# Side-chain chemistry at a minibinder interface with an SH3 domain-binding glutamic acid-rich-like protein

A site made largely of loops poses a mixed chemical problem: exposed backbone needs hydrogen-bond partners, nonpolar side chains need cover, and nearby charges must be accommodated. The site considered here, on the SH3 domain-binding glutamic acid-rich-like protein of Panheteroptera, combines all three, with acidic and basic residues on the helices flanking its loops. All structures and binding outcomes below are predictions, with no experimental measurement behind them.

Target sequence: MVIKVYTSGISGNKEVKKRQQRIMMILESKGIAYEAIDITEPGNEDDKQFMQDHAKPKEGAKHPLPPQIFNELDYCGDYEGFDVANENDELEIFLKMPLPPAPPAPVVNGKVPEPEPEVNFGKITVHRELKFRLEN

Starting 74-residue minibinder: QLSFKEFFNYKFYYDFENEEEQKIFIKLYLQYRLFVELERAYEEASEENDEEELEKKIEKIYKNIEENFEYAFQ

The predicted pose of the binder on its target:
């Protein structure tokens, strides 16, 4: 399972750059594996088309705008959704990550909930996004 | 004095202090990229002699570059 962050790698808008960087910084700090996909990079035209076809544009917008976040092929949302989910400590739900099994619920009316499959987050990879301005 | 070749290599990493300079570099990058992609399309068409395929490829190149411009300056 890999989180996909569709970005614009060329941006004249500093706020967009900050938002894209913040998404990746938060994912790294939580040890969530992800791939950043620059939709403006030569050769990524199919990735750009995929984002355009499967992400939701804001009300009145012609196209969905980066950043856009997917879990593999499944649409999760945009920066605003990511930010709210992170503030509410619900990022794993927003990213559609499998949850740990819930404790067994008390049996009521003879219906027993089935446990969810357990998903191991032990593949947490801490990657810091490196900027080449390390020593200026 | 970065060349356009060096600009391609550093565009995602280079942090301009001046927002106006950053916008100028992005416009130059996209113009250069448009030129290179069009030049390649014409070279390939001369080998295949398919004018209809060339027109479709040119249209796709312009559409792609225009979209990237919109994303860069959203």
């Amino acid at each position: 399972m890999v989180i996909k962050v569709y970005t614009s790698g060329i941006s004249g808008n500093k706020e967009v750059k900050k938002r894209q960087q913040r998404i990746m910084m938060i994912l790294e700090s939580k040890g969530i594996a992800y791939e950043a996909i620059d939709i403006t990079e030569p050769g990524n035209e199919d990735d750009k088309q995929f984002m355009q076809d499967h992400a939701k544009p804001k009300e009145g917008a012609k196209h969905p705008l980066p950043p856009q976040i997917f879990n593999e092929l499944d649409y999760c949302g945009d920066y605003e959704g990511f930010d709210v989910a992170n503030e509410n400590d619900e990022l794993e739900i927003f990213l559609k990550m499998p949850l740990p099994p819930a404790p067994p619920a008390p049996v009521v009316n003879g219906k027993v909930p089935e446990p969810e499959p357990e998903v191991n987050f032990g593949k947490i990879t801490v990657h810091r996004e490196l900027k080449f301005r390390l020593e200026n | 004095q970065l060349s356009f070749k060096e600009f391609f290599n550093y565009k995602f990493y280079y942090d301009f202090e001046n927002e106006e300079e950053q916008k100028i570099f992005i416009k130059l990058y996209l113009q250069y990229r448009l030129f290179v992609e069009l030049e390649r399309a014409y070279e390939e068409a001369s080998e295949e002699n398919d004018e209809e395929e060339l027109e479709k490829k040119i249209e796709k190149i312009y559409k792609n570059i225009e979209e990237n411009f919109e994303y860069a300056f959203q």

The binder initially meets the target mainly through its second and third helices. Each round alters the parent, meaning the best design so far.

## 1. F12V, R33L and F73I

Benchmarked against the parent, the variant with F12V, R33L and F73I ranks lower for predicted binding. In helix 2, R33 hydrogen-bonds to the backbone of target T40, packs against target P42 and forms a salt bridge with target E45; leucine retains only the packing. V12 gains a backbone hydrogen bond to target K17, while position 73 stays off the interface. The pose shifts, and binder D15, Q22 and I26 lose contacts. Removing the arginine is a plausible cause, but the changes cannot be separated.

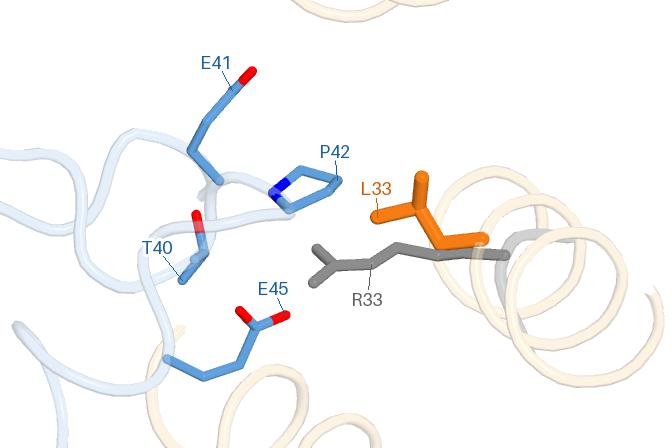
R33L beside target T40, E41, P42 and E45, with the old side chain in gray, the new in orange and target residues in blue. Here and below, any dashes link polar atoms that lie close in one sampled model; the description keeps to bonds found in a majority of the models.

## 2. N64D

N64D versus the parent: predicted binding is far weaker. N64, in helix 3, hydrogen-bonds to target K48, including through the backbone, whereas the variant cannot be placed reliably. Aspartate might seem suited to a lysine, but it lacks the amide's hydrogen-bond donor and probably brings negative charge too near target E45.

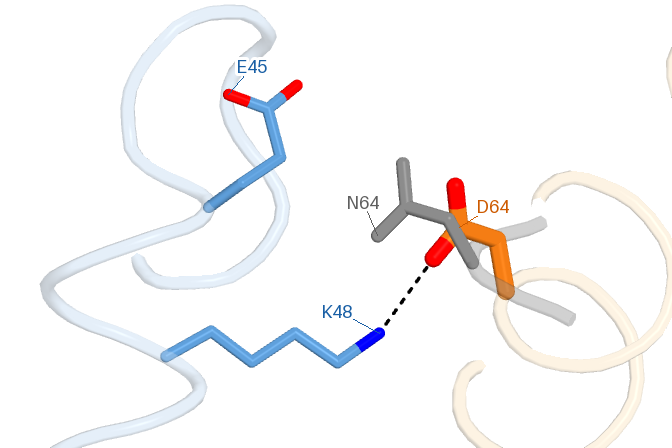
N64D with target E45 and K48.

## 3. F12A

Consider next F12A, which is predicted to hurt binding. Neither side chain makes a lasting target contact from this helix 1 position, yet the pose moves and binder N68 loses its hydrogen bond to the backbone of target T40. The effect appears indirect, perhaps arising from the binder's internal packing.

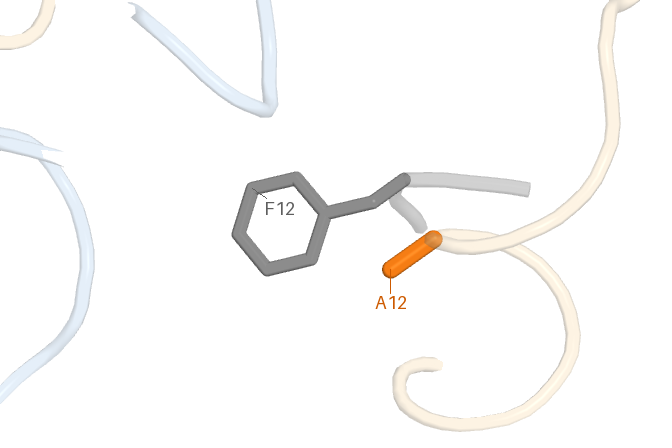
F12A, with the old binder superimposed on the new pose and no target residue near enough to draw.

## 4. F12W

Bearing the F12W substitution, the binder is expected to bind much less strongly. No dependable pose emerges, and since F12 has no persistent target contact, the contacts offer no explanation. With both smaller and larger replacements faring worse, phenylalanine may help position helix 1 in this parent.

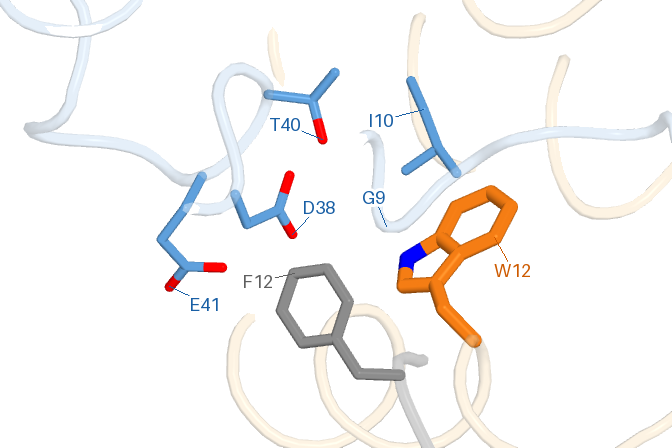
F12W with target G9, I10, D38, T40 and E41.

## 5. F4V, F8H and F12A

The combined F4V, F8H and F12A change helps predicted binding, and this variant becomes the parent. None of the three phenylalanines engages the target consistently. In the shifted pose, V4 rests against target P42, while H8 hydrogen-bonds to target D38 and packs against T40, E41 and P42. Binder E19 also reaches target K14, although A12 remains out of contact and N68 again loses its bond to target T40.

Helix 1 thus joins the interface. Because F12A alone is unfavorable, the gain presumably requires one or both accompanying changes, but none can be credited individually.

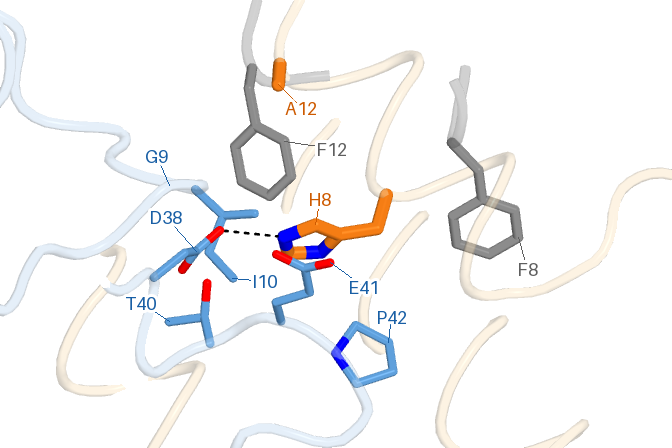
F8H and F12A with target G9, I10, D38, T40, E41 and P42.

## 6. H8K

Against the new parent, the H8K variant ranks lower for computed binding. Lysine only grazes target E41, giving up histidine's hydrogen bond and packing. Binder K11 gains a salt bridge with target D38 and Y14 reaches target I10, but E19 leaves target K14. This acidic patch seems to suit a compact, hydrogen-bonding ring better than a flexible cation.

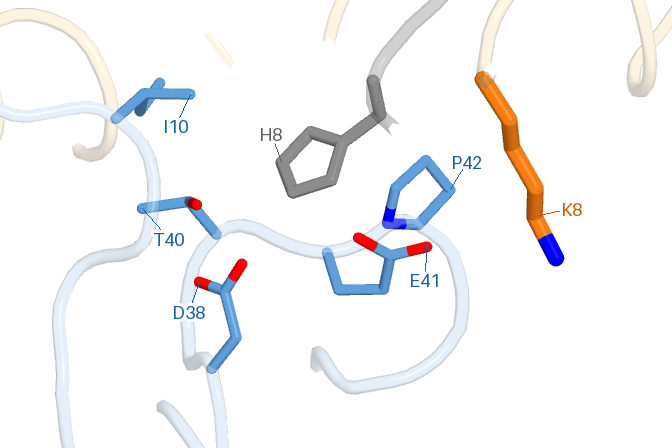
H8K with target I10, D38, T40, E41 and P42.

## 7. E67H

With E67H, modelled binding is far weaker than the parent's. E67, in helix 3, forms a salt bridge with target K48 and a hydrogen bond with target Q52; with histidine, the pose becomes uncertain. The shorter, largely neutral side chain probably cannot replace a carboxylate serving both partners.

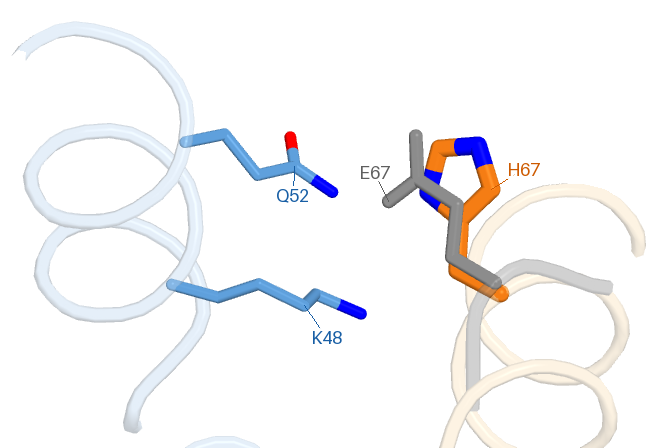
E67H with target K48 and Q52.

## 8. V4L

Turning to V4L, predicted binding is essentially unchanged, and the parent is kept. Both residues lie against target P42. Binder K5 also gains contact with that proline, while F16 loses a backbone hydrogen bond to target K14. Either aliphatic side chain appears adequate here.

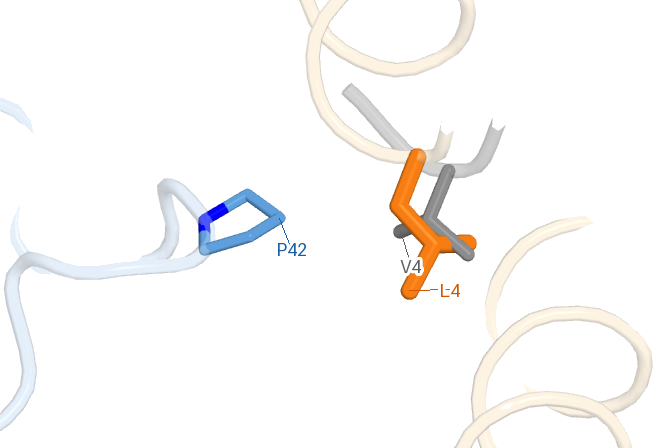
V4L with target P42.

## 9. F16A, E67F and Y71W

Carrying F16A, E67F and Y71W, the binder is predicted to bind far less strongly. Its placement is unreliable, so only the parent's contacts are informative. The loop residue F16 makes a backbone hydrogen bond to target K14, and E67 pairs with target K48. Y71 nestles among target I39, K48, M51, L65 and P66 and hydrogen-bonds to Q52. Tryptophan may crowd this pocket, but losing the E67 carboxylate could suffice, as round 7 suggests.

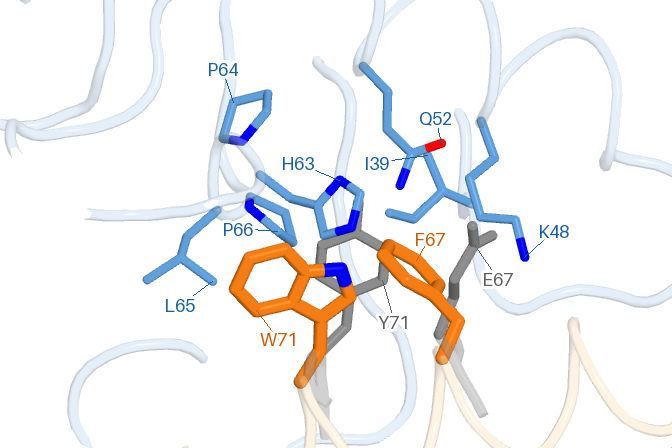
Y71W and E67F with target I39, K48, Q52, H63, P64, L65 and P66.

## 10. N64M

The N64M change hurts predicted binding. Methionine merely brushes target E45 and K48, and the hydrogen bonds to K48 from both position 64 and binder N68 disappear. Together with N64D, this suggests that the position favors a polar but uncharged side chain.

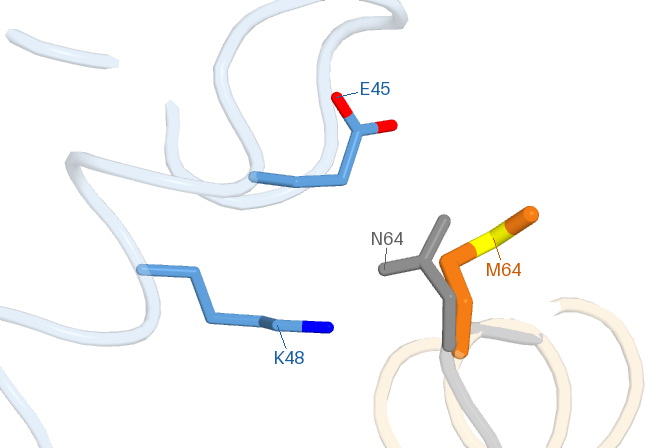
N64M with target E45 and K48.

## 11. Y29F, Y71L and Q74E

Compared with the parent, the Y29F, Y71L and Q74E variant ranks far lower for predicted binding. No trustworthy complex is obtained. In the parent, Y29 leans on target I10, Y71 fills its pocket, and the terminal Q74 packs against target V16 and L65 while hydrogen-bonding to the backbone of P66. Leucine lacks tyrosine's ring and hydroxyl, and glutamate cannot donate to a backbone carbonyl. Either could matter, but neither is isolated.

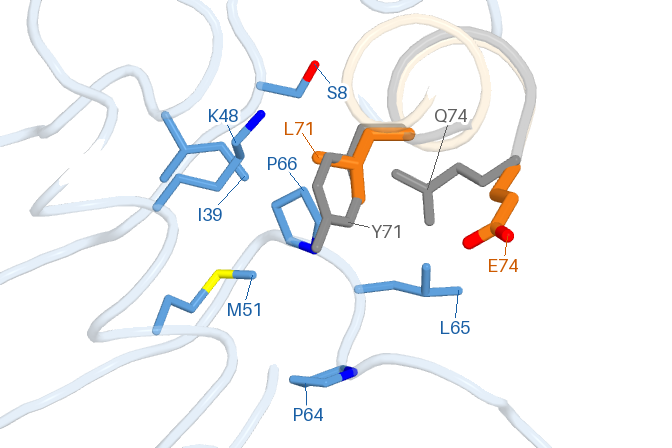
Y71L and Q74E, overlaid on the earlier design's pose, with target S8, I39, K48, M51, P64, L65 and P66.

## 12. E17D

E17D versus the parent: predicted binding is about equivalent. Glutamate in this binder loop scarcely reaches target K14, whereas aspartate makes a backbone hydrogen bond to it. The charge is conserved, the new bond brings no evident benefit, and the change is not retained.

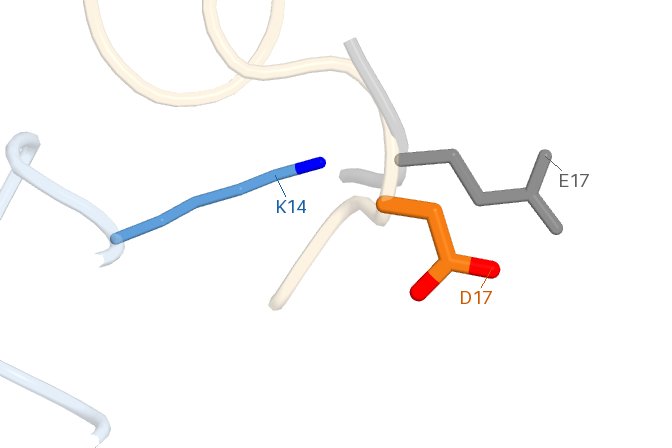
E17D with target K14.

## 13. K11I

The next change, K11I, is predicted to help binding and is carried forward. In helix 1, K11 hydrogen-bonds to the backbone of target G9 and packs against target I10; isoleucine keeps only the packing. Binder D15 also loses its salt bridge with target K17, and binder E37 approaches the similarly charged target E45. These contacts do not account for the gain, although a branched hydrocarbon may cover I10 at a lower desolvation cost than lysine.

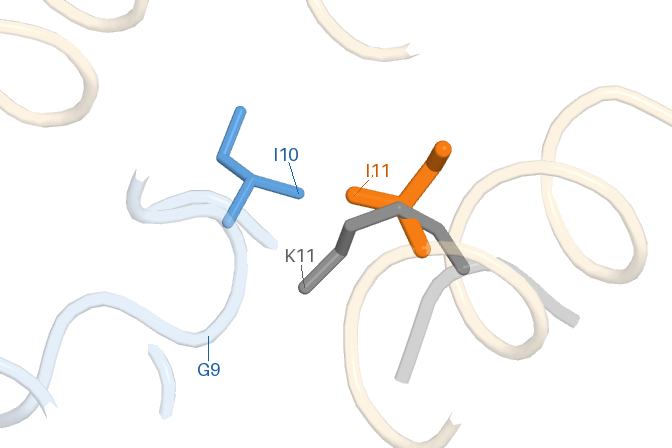
K11I with target G9 and I10.

## 14. Y29S

Bearing Y29S, the binder is expected to bind with roughly unchanged strength, so the parent stands. Serine gives up tyrosine's contact with target I10, but binder I26, also in helix 2, now packs there. The ring appears dispensable, perhaps because its neighbor compensates.

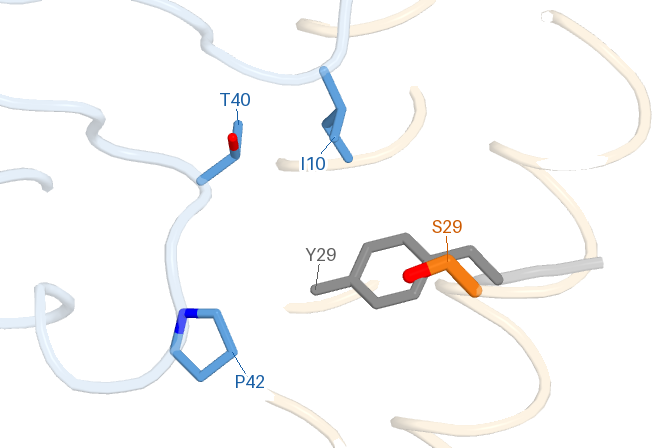
Y29S with target I10, T40 and P42.

## 15. A72L

The A72L change severely hurts predicted binding. A72, in helix 3, touches target I10 and shares a backbone-to-backbone hydrogen bond with target G12; leucine leaves the pose unresolved. Such a bond requires the chains to approach closely, which a larger side chain probably prevents.

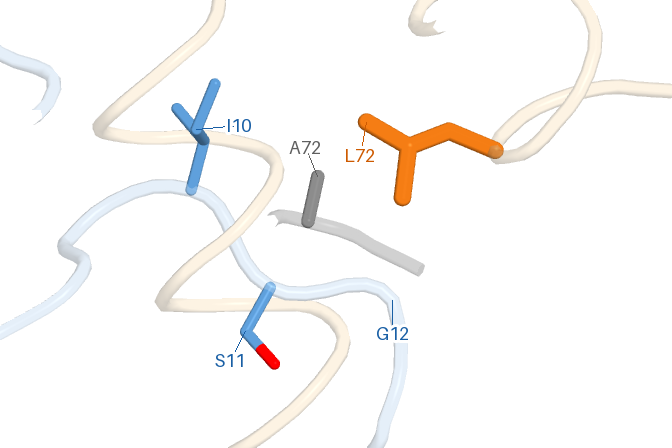
A72L, overlaid on the earlier design's pose, with target I10, S11 and G12.

## 16. Q22E

Benchmarked against the parent, the Q22E variant ranks higher for predicted binding and replaces it. In helix 2, glutamine's hydrogen bond to the backbone of target S11 gives way to a salt bridge with target K17. That lysine loses its pairing with binder D15 in round 13, so supplying another carboxylate plausibly explains the gain.

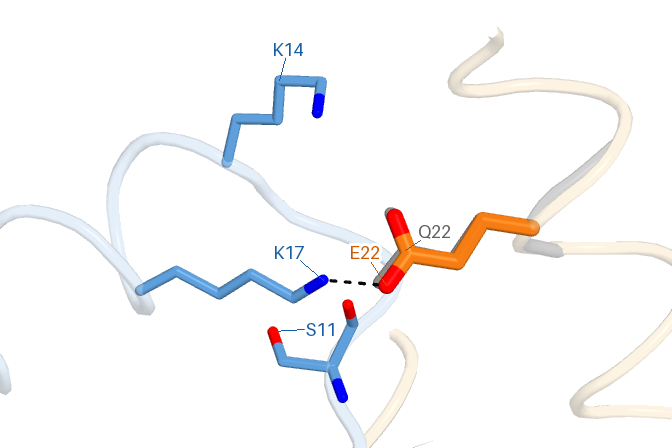
Q22E, with the old binder superimposed on the new pose, beside target S11, K14 and K17.

## 17. Y10S, E67R and E70R

With Y10S, E67R and E70R together, modelled binding is far weaker, and the parent is retained. The variant has no reliable pose. In the parent, Y10 makes no sustained target contact and E70 only skims target H63. Reversing the charge at position 67, opposite target K48, is the likeliest cause, although the other changes may contribute.

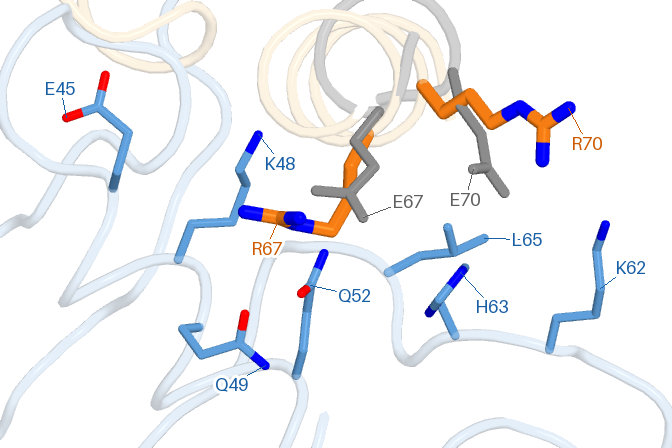
E67R and E70R, overlaid on the earlier design's pose, with target E45, K48, Q49, Q52, K62, H63 and L65.

## What the predictions favor

The best design is that of round 16, combining F4V, F8H, K11I, F12A and Q22E. Its interface is confidently modelled, and its predicted binding is far better than that of the starting design.

Final sequence: QLSVKEFHNYIAYYDFENEEEEKIFIKLYLQYRLFVELERAYEEASEENDEEELEKKIEKIYKNIEENFEYAFQ

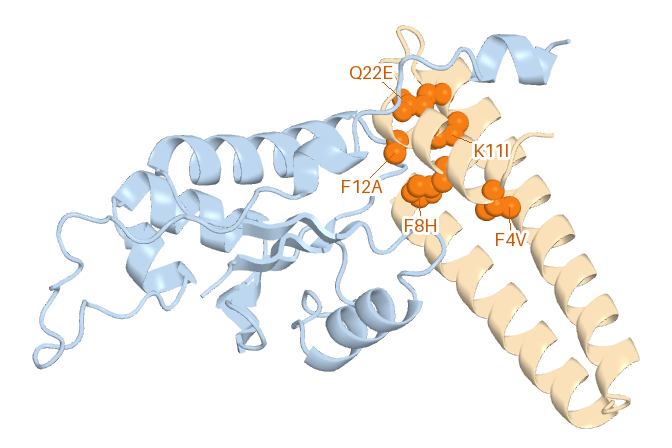
The final complex, with the target in pale blue, the binder in pale orange and side chains differing from the start as orange spheres.

In helix 3, the predictions favor a neutral amide at position 64 and a carboxylate at 67, both addressing target K48, and a small residue at 72 against the target's I10–G12 loop. Y71 occupies the pocket beside target M51 and L65, and R33 in helix 2 spans target T40, P42 and E45. Both seem worth preserving, although neither is changed alone.

Elsewhere, the models prefer histidine at position 8 near target D38, a branched nonpolar residue at 11 against target I10, and glutamate at 22 opposite target K17. Positions 4, 17 and 29 tolerate the single replacements tried. The predictions argue against lysine at 8, aspartate or methionine at 64, loss of the acid at 67, added bulk at 72, and replacing F12 without accompanying changes in helix 1.